The target is a BON domain-containing protein from Burkholderia.

Target sequence: MRRYQCFHRLVGAAVVMAALGVQMPSAHATSPAGSFHRVKLDPAARAANRRLAKAVSRALGHTPGIDATNVTVRARSGMVVLSGSVPDAAQIDRATAVARQVNGVTDVKNTLTVREAGQ

Starting nanobody, numbered sequentially along the chain: QVQLVESGGGLVQAGGSLRLSCAASGSISSILLMGWYRQAPGKQRDFLAVILSRGSTNYADSVKGRFTISRDNAKNTAYLQMNSLKVEDTAVYYCAAQLRSDPGTQYWGQGTQVTVSS

The predicted pose of the binder on its target:
Amino acid sequence: MRRYQCFHRLVGAAVVMAALGVQMPSAHATSPAGSFHRVKLDPAARAANRRLAKAVSRALGHTPGIDATNVTVRARSGMVVLSGSVPDAAQIDRATAVARQVNGVTDVKNTLTVREAGQ
Amino acid sequence: QVQLVESGGGLVQAGGSLRLSCAASGSISSILLMGWYRQAPGKQRDFLAVILSRGSTNYADSVKGRFTISRDNAKNTAYLQMNSLKVEDTAVYYCAAQLRSDPGTQYWGQGTQVTVSS
């Protein structure tokens, strides 16, 4: 079935057909075909979105000049949405700039608001 | 694993200028940001400036207009140009960096002493 181990175990003699001769089916010919029935996000895509959101959150929380305590990050296919609040308007711009630089982010939508802060 | 090496510290008179360099080496895929901090004796480590890989910068209010951060992406090096130095700028200056592949993890240099004499 999937055991062309005959080739590898029979390397001393047999079977083995040369690459120019009779070839076994290539991995390309037996690759999984895409399915027309898969029109929604699969689990790997959802996990990638969660990883991206977490990465952006960590970047914001460890960047000087950003108080990310009340910032929520969501990600979908490279689009990142920043929600919640920061102490001042300069931090809105800083948060956007940092988020844009994280690997995997293609765009940032900023919906942050400003708390009344002395900075 | 990333290593940061600061250089360019030393003794300088008040009103003078000094340029610090921070070179990153090791397993660097790409730098997300590089920044400068300082710590005077008995005080907490203070943020000074940060520069992102695309060149956007932020400064602490205490150094705006006097300090300029820049970077050379090809060398993975950040610079801090310090002008109009004051005695209160005396501190150990630290470089820090984060990688785009692992944001939130901060790598630190060992520091360089800057002493401003009156």

All structures and binding outcomes described here come from computation, and none has been measured.

The first variant carries G104S in the binder's CDR3 and is inferior by the score. The model cannot place either it or the starting design on the target with confidence, so contacts offer no explanation. The starting design remains the parent, the design that each mutation is made on and compared with.

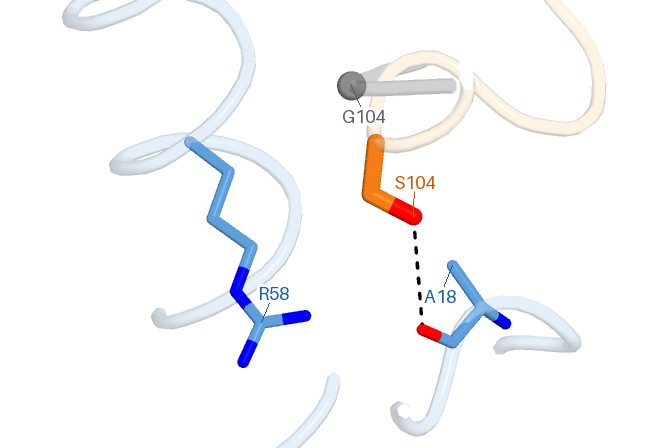
G104S near target Ala18 and Arg58, with the old binder laid onto the new pose, the old side chain gray, the new one orange and target residues blue. These views use one predicted model apiece and draw its polar contacts as dashes; some don't hold up in repeat predictions, and the text doesn't count them.

R54L, in CDR2, is predicted to boost binding. A credible pose now emerges, with Leu54 just grazing target Gln101. Trading a long, charged side chain for a compact hydrophobic one may help the loop settle, though so light a contact explains little. This variant becomes the parent.

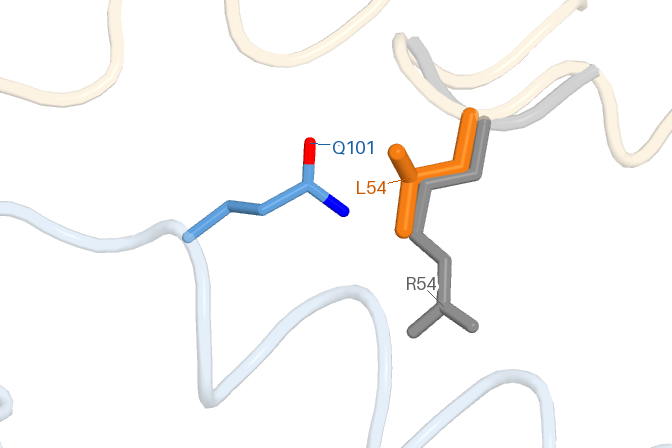
R54L beside target Gln101, with the old binder laid onto the new pose.

On this new parent, G104S has a strongly negative predicted effect. Binder Gly104 lies at the edge of target Arg58 and His62, and with serine there the pose becomes uncertain. Glycine allows backbone shapes that other residues resist, and this version of CDR3 may depend on one. Gly104 stays.

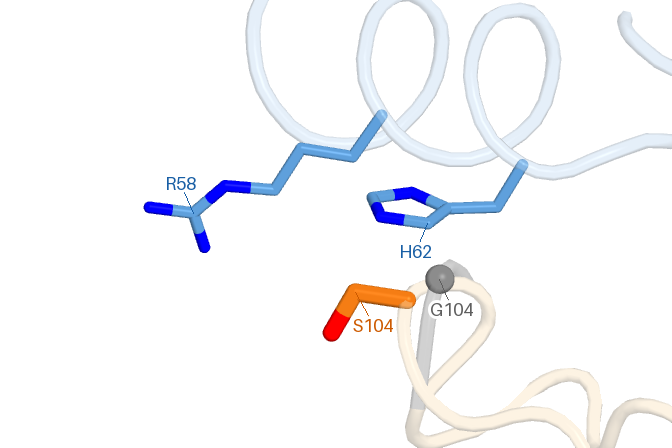
G104S with target Arg58 and His62.

The neighbouring mutation P103L is far inferior by the score. Binder Pro103 rests against target Ala55, Ala59 and Val102, and its backbone hydrogen-bonds to target Arg58. With leucine, no reliable pose is found. The patch is hydrophobic but may have too little room for the longer side chain, and the mutation is dropped.

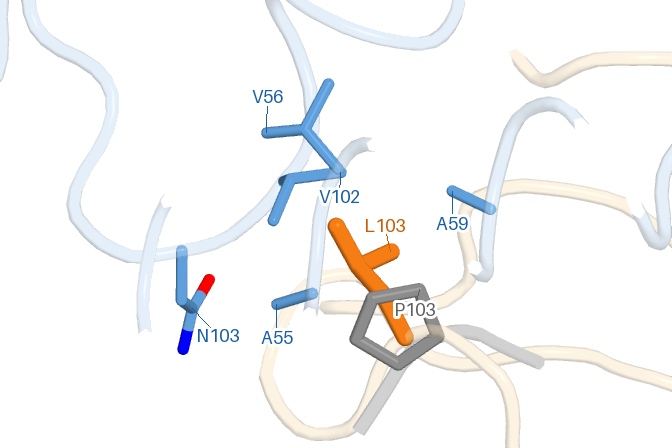
P103L laid onto the parent's pose, near target Ala55, Ala59 and Val102.

Two CDR3 mutations together, Q98V and P103T, are predicted to boost binding greatly. Binder Gln98 hydrogen-bonded to the backbone of target His62, whereas valine lies against that residue. Binder Thr103 keeps proline's contacts with target Ala59 and Val102, leans on Arg58, and hydrogen-bonds to the backbone of Ala55, while its own backbone bonds to His62. In CDR1, Leu32 also gains contact with target Ala59.

Threonine offers both a methyl group for packing and a hydroxyl for hydrogen bonding, which plausibly suits this stretch of helix. The comparison cannot divide the credit between the mutations, and both enter the parent.

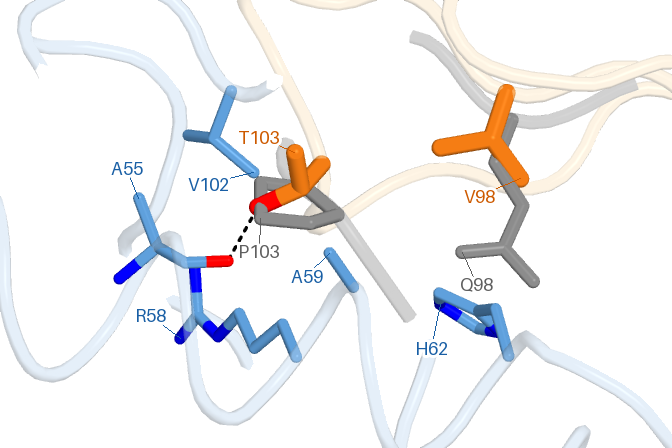
Q98V and P103T with target Ala55, Arg58, Ala59, His62 and Val102, the old binder laid onto the new pose.

For S56D, in CDR2, the predicted effect is positive. Binder Ser56 only brushed target Ala97, but aspartate forms a hydrogen bond with target Gln101. A carboxylate is a good acceptor for a glutamine amide, and this bond apparently outweighs the loss of packing between binder Arg100 and that same Gln101. Asp56 is carried forward.

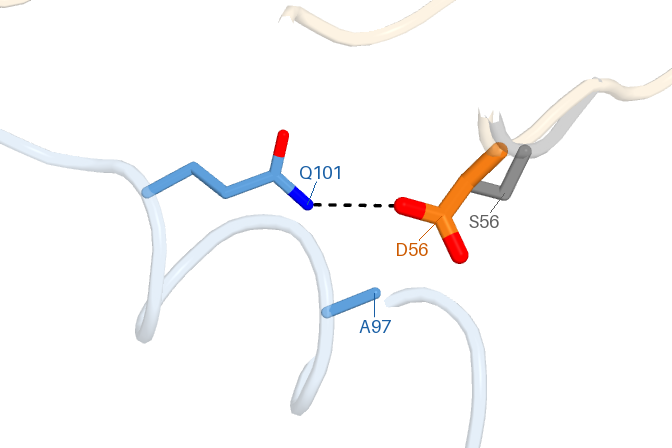
S56D with target Ala97 and Gln101.

G104S, made on the parent that now includes Asp56, leaves predicted binding essentially unchanged. Where glycine skimmed target Arg58 and His62, serine sits against Arg58. The altered CDR3 may accommodate a side chain that the earlier loop could not, a reminder that a mutation's effect depends on its background. With nothing gained, the parent keeps glycine.

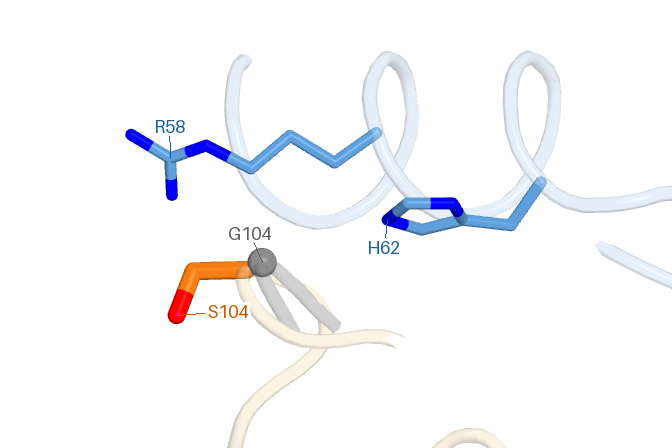
G104S next to target Arg58 and His62.

L52F, in CDR2, is predicted to diminish binding sharply. Binder Leu52 nestles against Ala97, Val98 and Gln101 on a target helix. Phenylalanine retains Val98 but trades the others for target Thr63. Binder Asp56 loses its bond to Gln101, and binder Arg100 shifts its packing from target Asn103 to Gln101. The ring seems to fit poorly enough to disturb its neighbours, so leucine is retained.

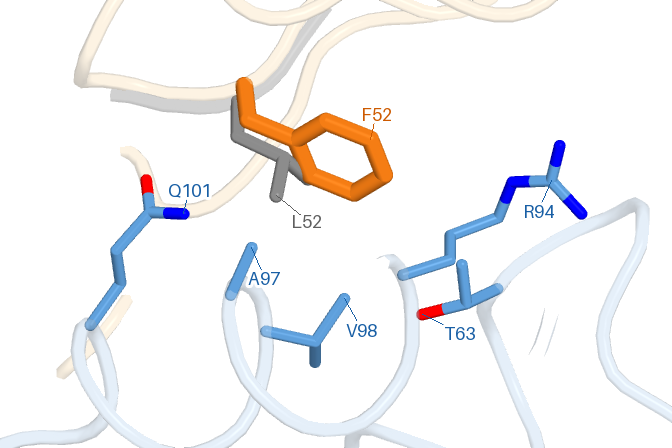
L52F among target Thr63, Arg94, Ala97, Val98 and Gln101.

The variant combining R100S and Q106K in CDR3 is much inferior by the score. Like arginine, binder Ser100 hydrogen-bonds to the backbone of target Gln101 and pairs backbone to backbone with target Asn103, but it no longer lies along Asn103. Binder Lys106 makes only glancing contact with target His62, where glutamine sat snugly. Either loss of packing could be responsible, and neither mutation is kept.

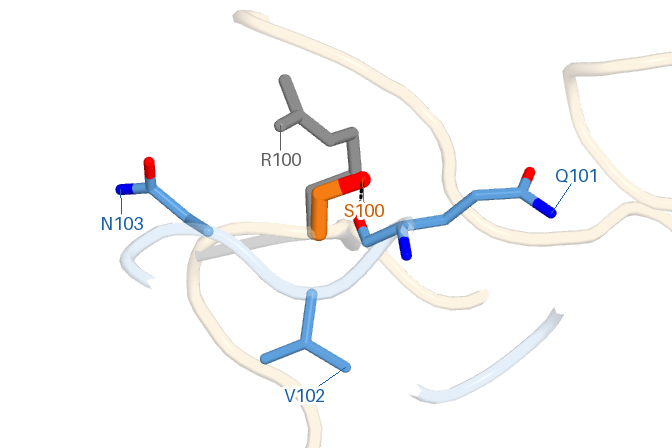
R100S with target Gln101, Val102 and Asn103.

The reversion L54R is about level with the parent by the score. Arginine and leucine both lie against target Gln101 and hydrogen-bond to it through the binder's backbone. That bond needs no particular side chain, and arginine's aliphatic stem can stand in for leucine. The earlier advantage of leucine thus seems to have depended on the starting background. Leu54 stays in place.

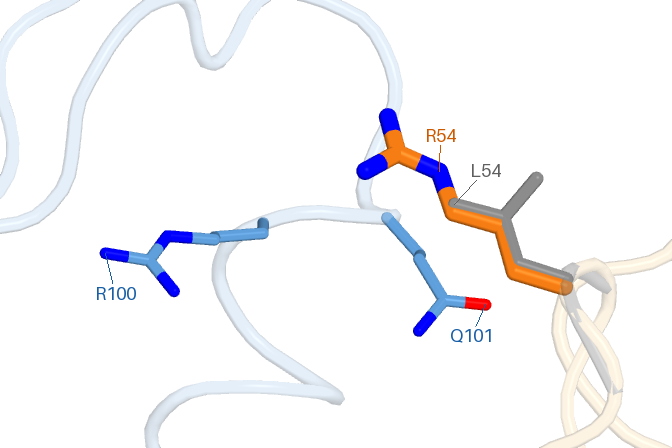
L54R beside target Arg100 and Gln101.

Pairing T103P with Q106R gives a strongly negative predicted effect. Binder Pro103 still touches target Ala55, Ala59 and Val102, but lacks threonine's hydrogen bonds and its contact with Arg58. Binder Arg106 adds hydrogen bonds to the side chain and backbone of target His62, and the backbone of binder Gly104 bonds to His62 too.

Meanwhile, in CDR2, Leu52 loses target Ala97 and Gln101, and Leu54 loses its backbone bond to Gln101. New bonds in one loop do not appear to repay the losses across the site, and the pair is discarded.

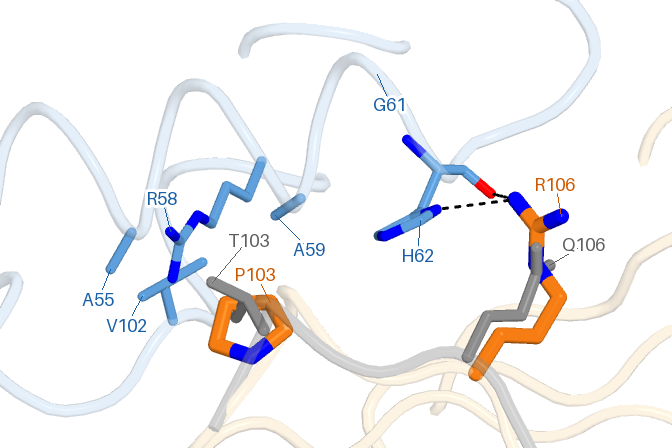
T103P and Q106R with target Ala55, Arg58, Ala59, His62 and Val102.

L52F together with V98G is predicted to weaken binding greatly. In the parent, Leu52 meets target Ala97, Val98 and Gln101, while the binder's own Val98 meets target His62. The variant cannot be placed with confidence. Glycine removes a packing side chain and may loosen CDR3, but L52F was already costly alone, so the share of V98G is unknown. The parent stands.

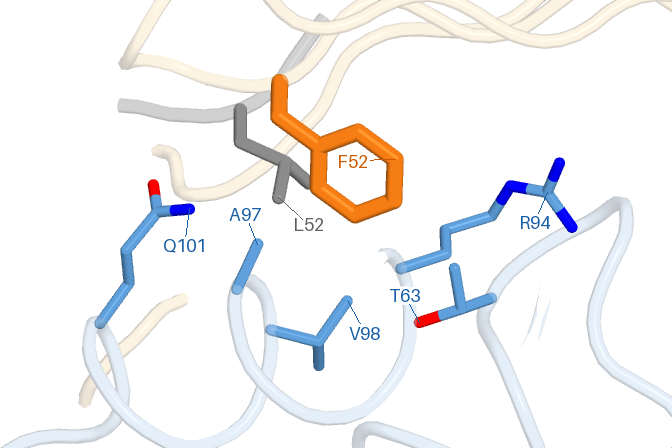
L52F with target Thr63, Arg94, Ala97, Val98 and Gln101.

By itself, T103P is far inferior by the score. Proline keeps the contacts with target Ala55, Ala59 and Val102, but with neither a hydroxyl nor a backbone NH, it loses the bonds to Ala55 and His62, along with the packing against Arg58. Binder Gly104 picks up a backbone bond to His62, yet binder Leu52 and Asp56 both let go of target Gln101, and binder Arg100 moves from target Asn103 to Gln101.

This variant isolates position 103 and shows that threonine matters in this parent, probably by anchoring CDR3 in a way that also keeps CDR2 seated. Thr103 is retained.

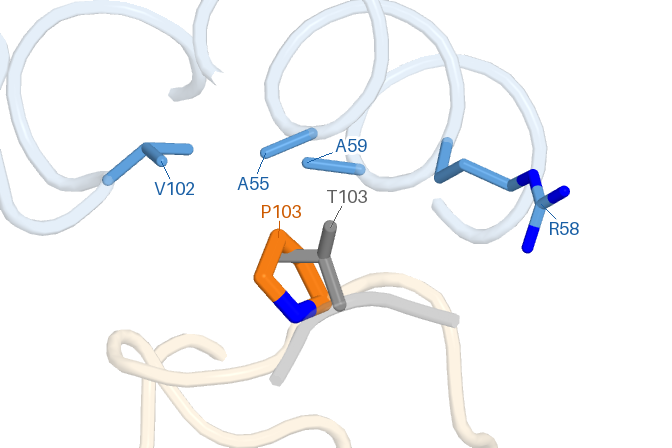
T103P with target Ala55, Arg58, Ala59 and Val102.

For D56Y combined with R100S, the predicted effect is large and negative. In the parent, binder Asp56 bonds to target Gln101, and binder Arg100 engages both Gln101 and Asn103. The variant has no dependable pose. Changing both partners of Gln101 at once may be too disruptive, although the two effects cannot be separated. Neither mutation is adopted.

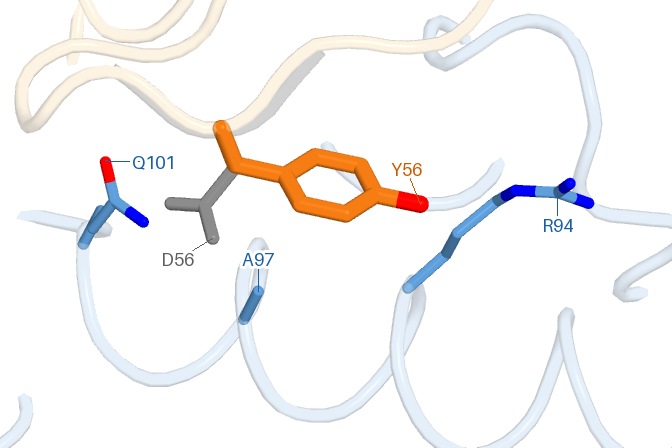
D56Y laid onto the parent's pose, near target Arg94, Ala97 and Gln101.

Restoring two starting residues, through L54R and D56S, is predicted to diminish binding substantially. Binder Arg54 preserves leucine's packing and backbone bond with target Gln101, but Ser56 gives up aspartate's bond to that residue and merely grazes target Ala97. Since L54R alone was neutral, the loss of Asp56 is the likelier cause, in line with the earlier gain from S56D. The parent is unchanged.

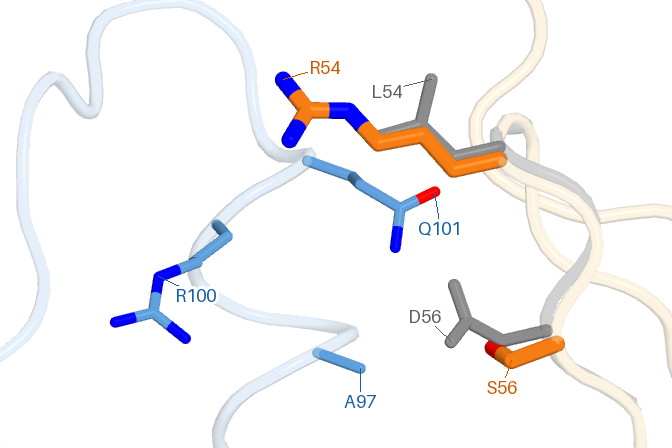
L54R and D56S with target Ala97, Arg100 and Gln101.

The L52V variant is markedly inferior by the score. The shorter valine reaches target Val98 but not Ala97 or Gln101. As with phenylalanine, the bond from binder Asp56 to Gln101 disappears, and binder Arg100 packs against Gln101 instead of target Asn103. Hydrophobicity alone does not seem to be enough at position 52, where length and shape also count. Leu52 remains.

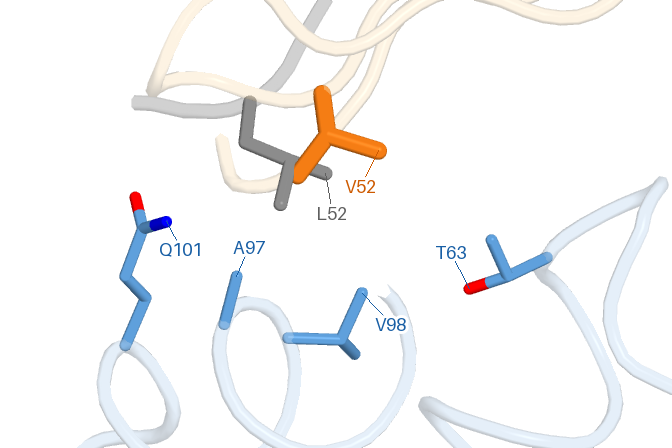
L52V with target Thr63, Ala97, Val98 and Gln101.

S101P, in CDR3, has a strongly negative predicted effect. Serine and proline both make only marginal contact with target Asn103, so the direct contacts do not account for it. Binder Thr103 does lose touch with target Val102, suggesting that proline's rigid ring bends the loop away from its preferred shape. Serine is kept.

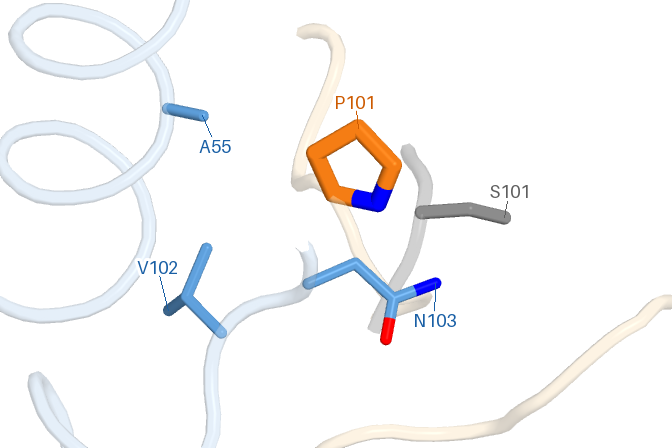
S101P with target Ala55, Val102 and Asn103.

L52Y is predicted to reduce binding by a wide margin. Tyrosine contacts target Thr63, Arg94 and Val98 and hydrogen-bonds to the backbone of Pro64, but abandons leucine's contacts with Ala97 and Gln101. Binder Asp56 loses its bond to Gln101, binder Asn58 loses its bond to target Arg94, and binder Arg100 again slips from target Asn103 to Gln101. The larger ring apparently makes its own contacts at the expense of the surrounding network, and it is not adopted.

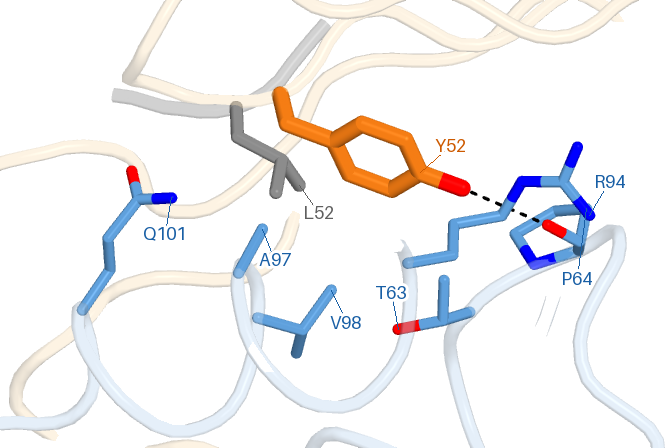
L52Y among target Thr63, Pro64, Arg94, Ala97, Val98 and Gln101.

The best design overall carries R54L, S56D, Q98V and P103T. It is far superior to the starting nanobody by the score, and its interface is modelled with confidence.

Final sequence: QVQLVESGGGLVQAGGSLRLSCAASGSISSILLMGWYRQAPGKQRDFLAVILSLGDTNYADSVKGRFTISRDNAKNTAYLQMNSLKVEDTAVYYCAAVLRSDTGTQYWGQGTQVTVSS

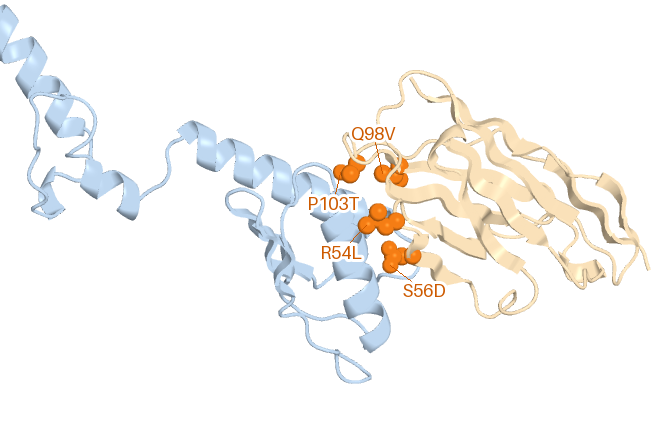
The final complex, with the target pale blue, the binder pale orange and the side chains that differ from the start as orange spheres.

The predictions favor a binder that spans two target helices and the loops that follow them. On one helix, target Gln101 is the hub: binder Leu32, Leu52 and Leu54 pack around it, while Ser53, Asp56, Arg100 and the backbone of Leu54 hydrogen-bond to it. Position 52 does best with leucine, which also covers target Ala97 and Val98, and position 56 with an acceptor such as aspartate. Position 54 accepts leucine or arginine once the rest is in place. Nearby, binder Asn58 bonds to target Arg94, and binder Arg100 lies along target Asn103.

On the other helix, the predictions favor threonine at binder position 103, compact enough to fit by target Ala59 and Val102 and able to hydrogen-bond to Ala55 and His62. Binder Val98 and Gln106 rest against His62, while Leu33 covers target Thr63, and framework Phe47 and CDR2 Val50 cover target Pro64. The individual worth of these supporting residues, and of binder Arg100, was not isolated.

In the binder, the predictions argue against aromatic rings or the shorter valine at position 52, proline at 101, proline or leucine at 103, and a return to serine at 56. Glycine is the safer choice at 104. Above all, they disfavor gaining a local contact at the cost of the network around target Gln101.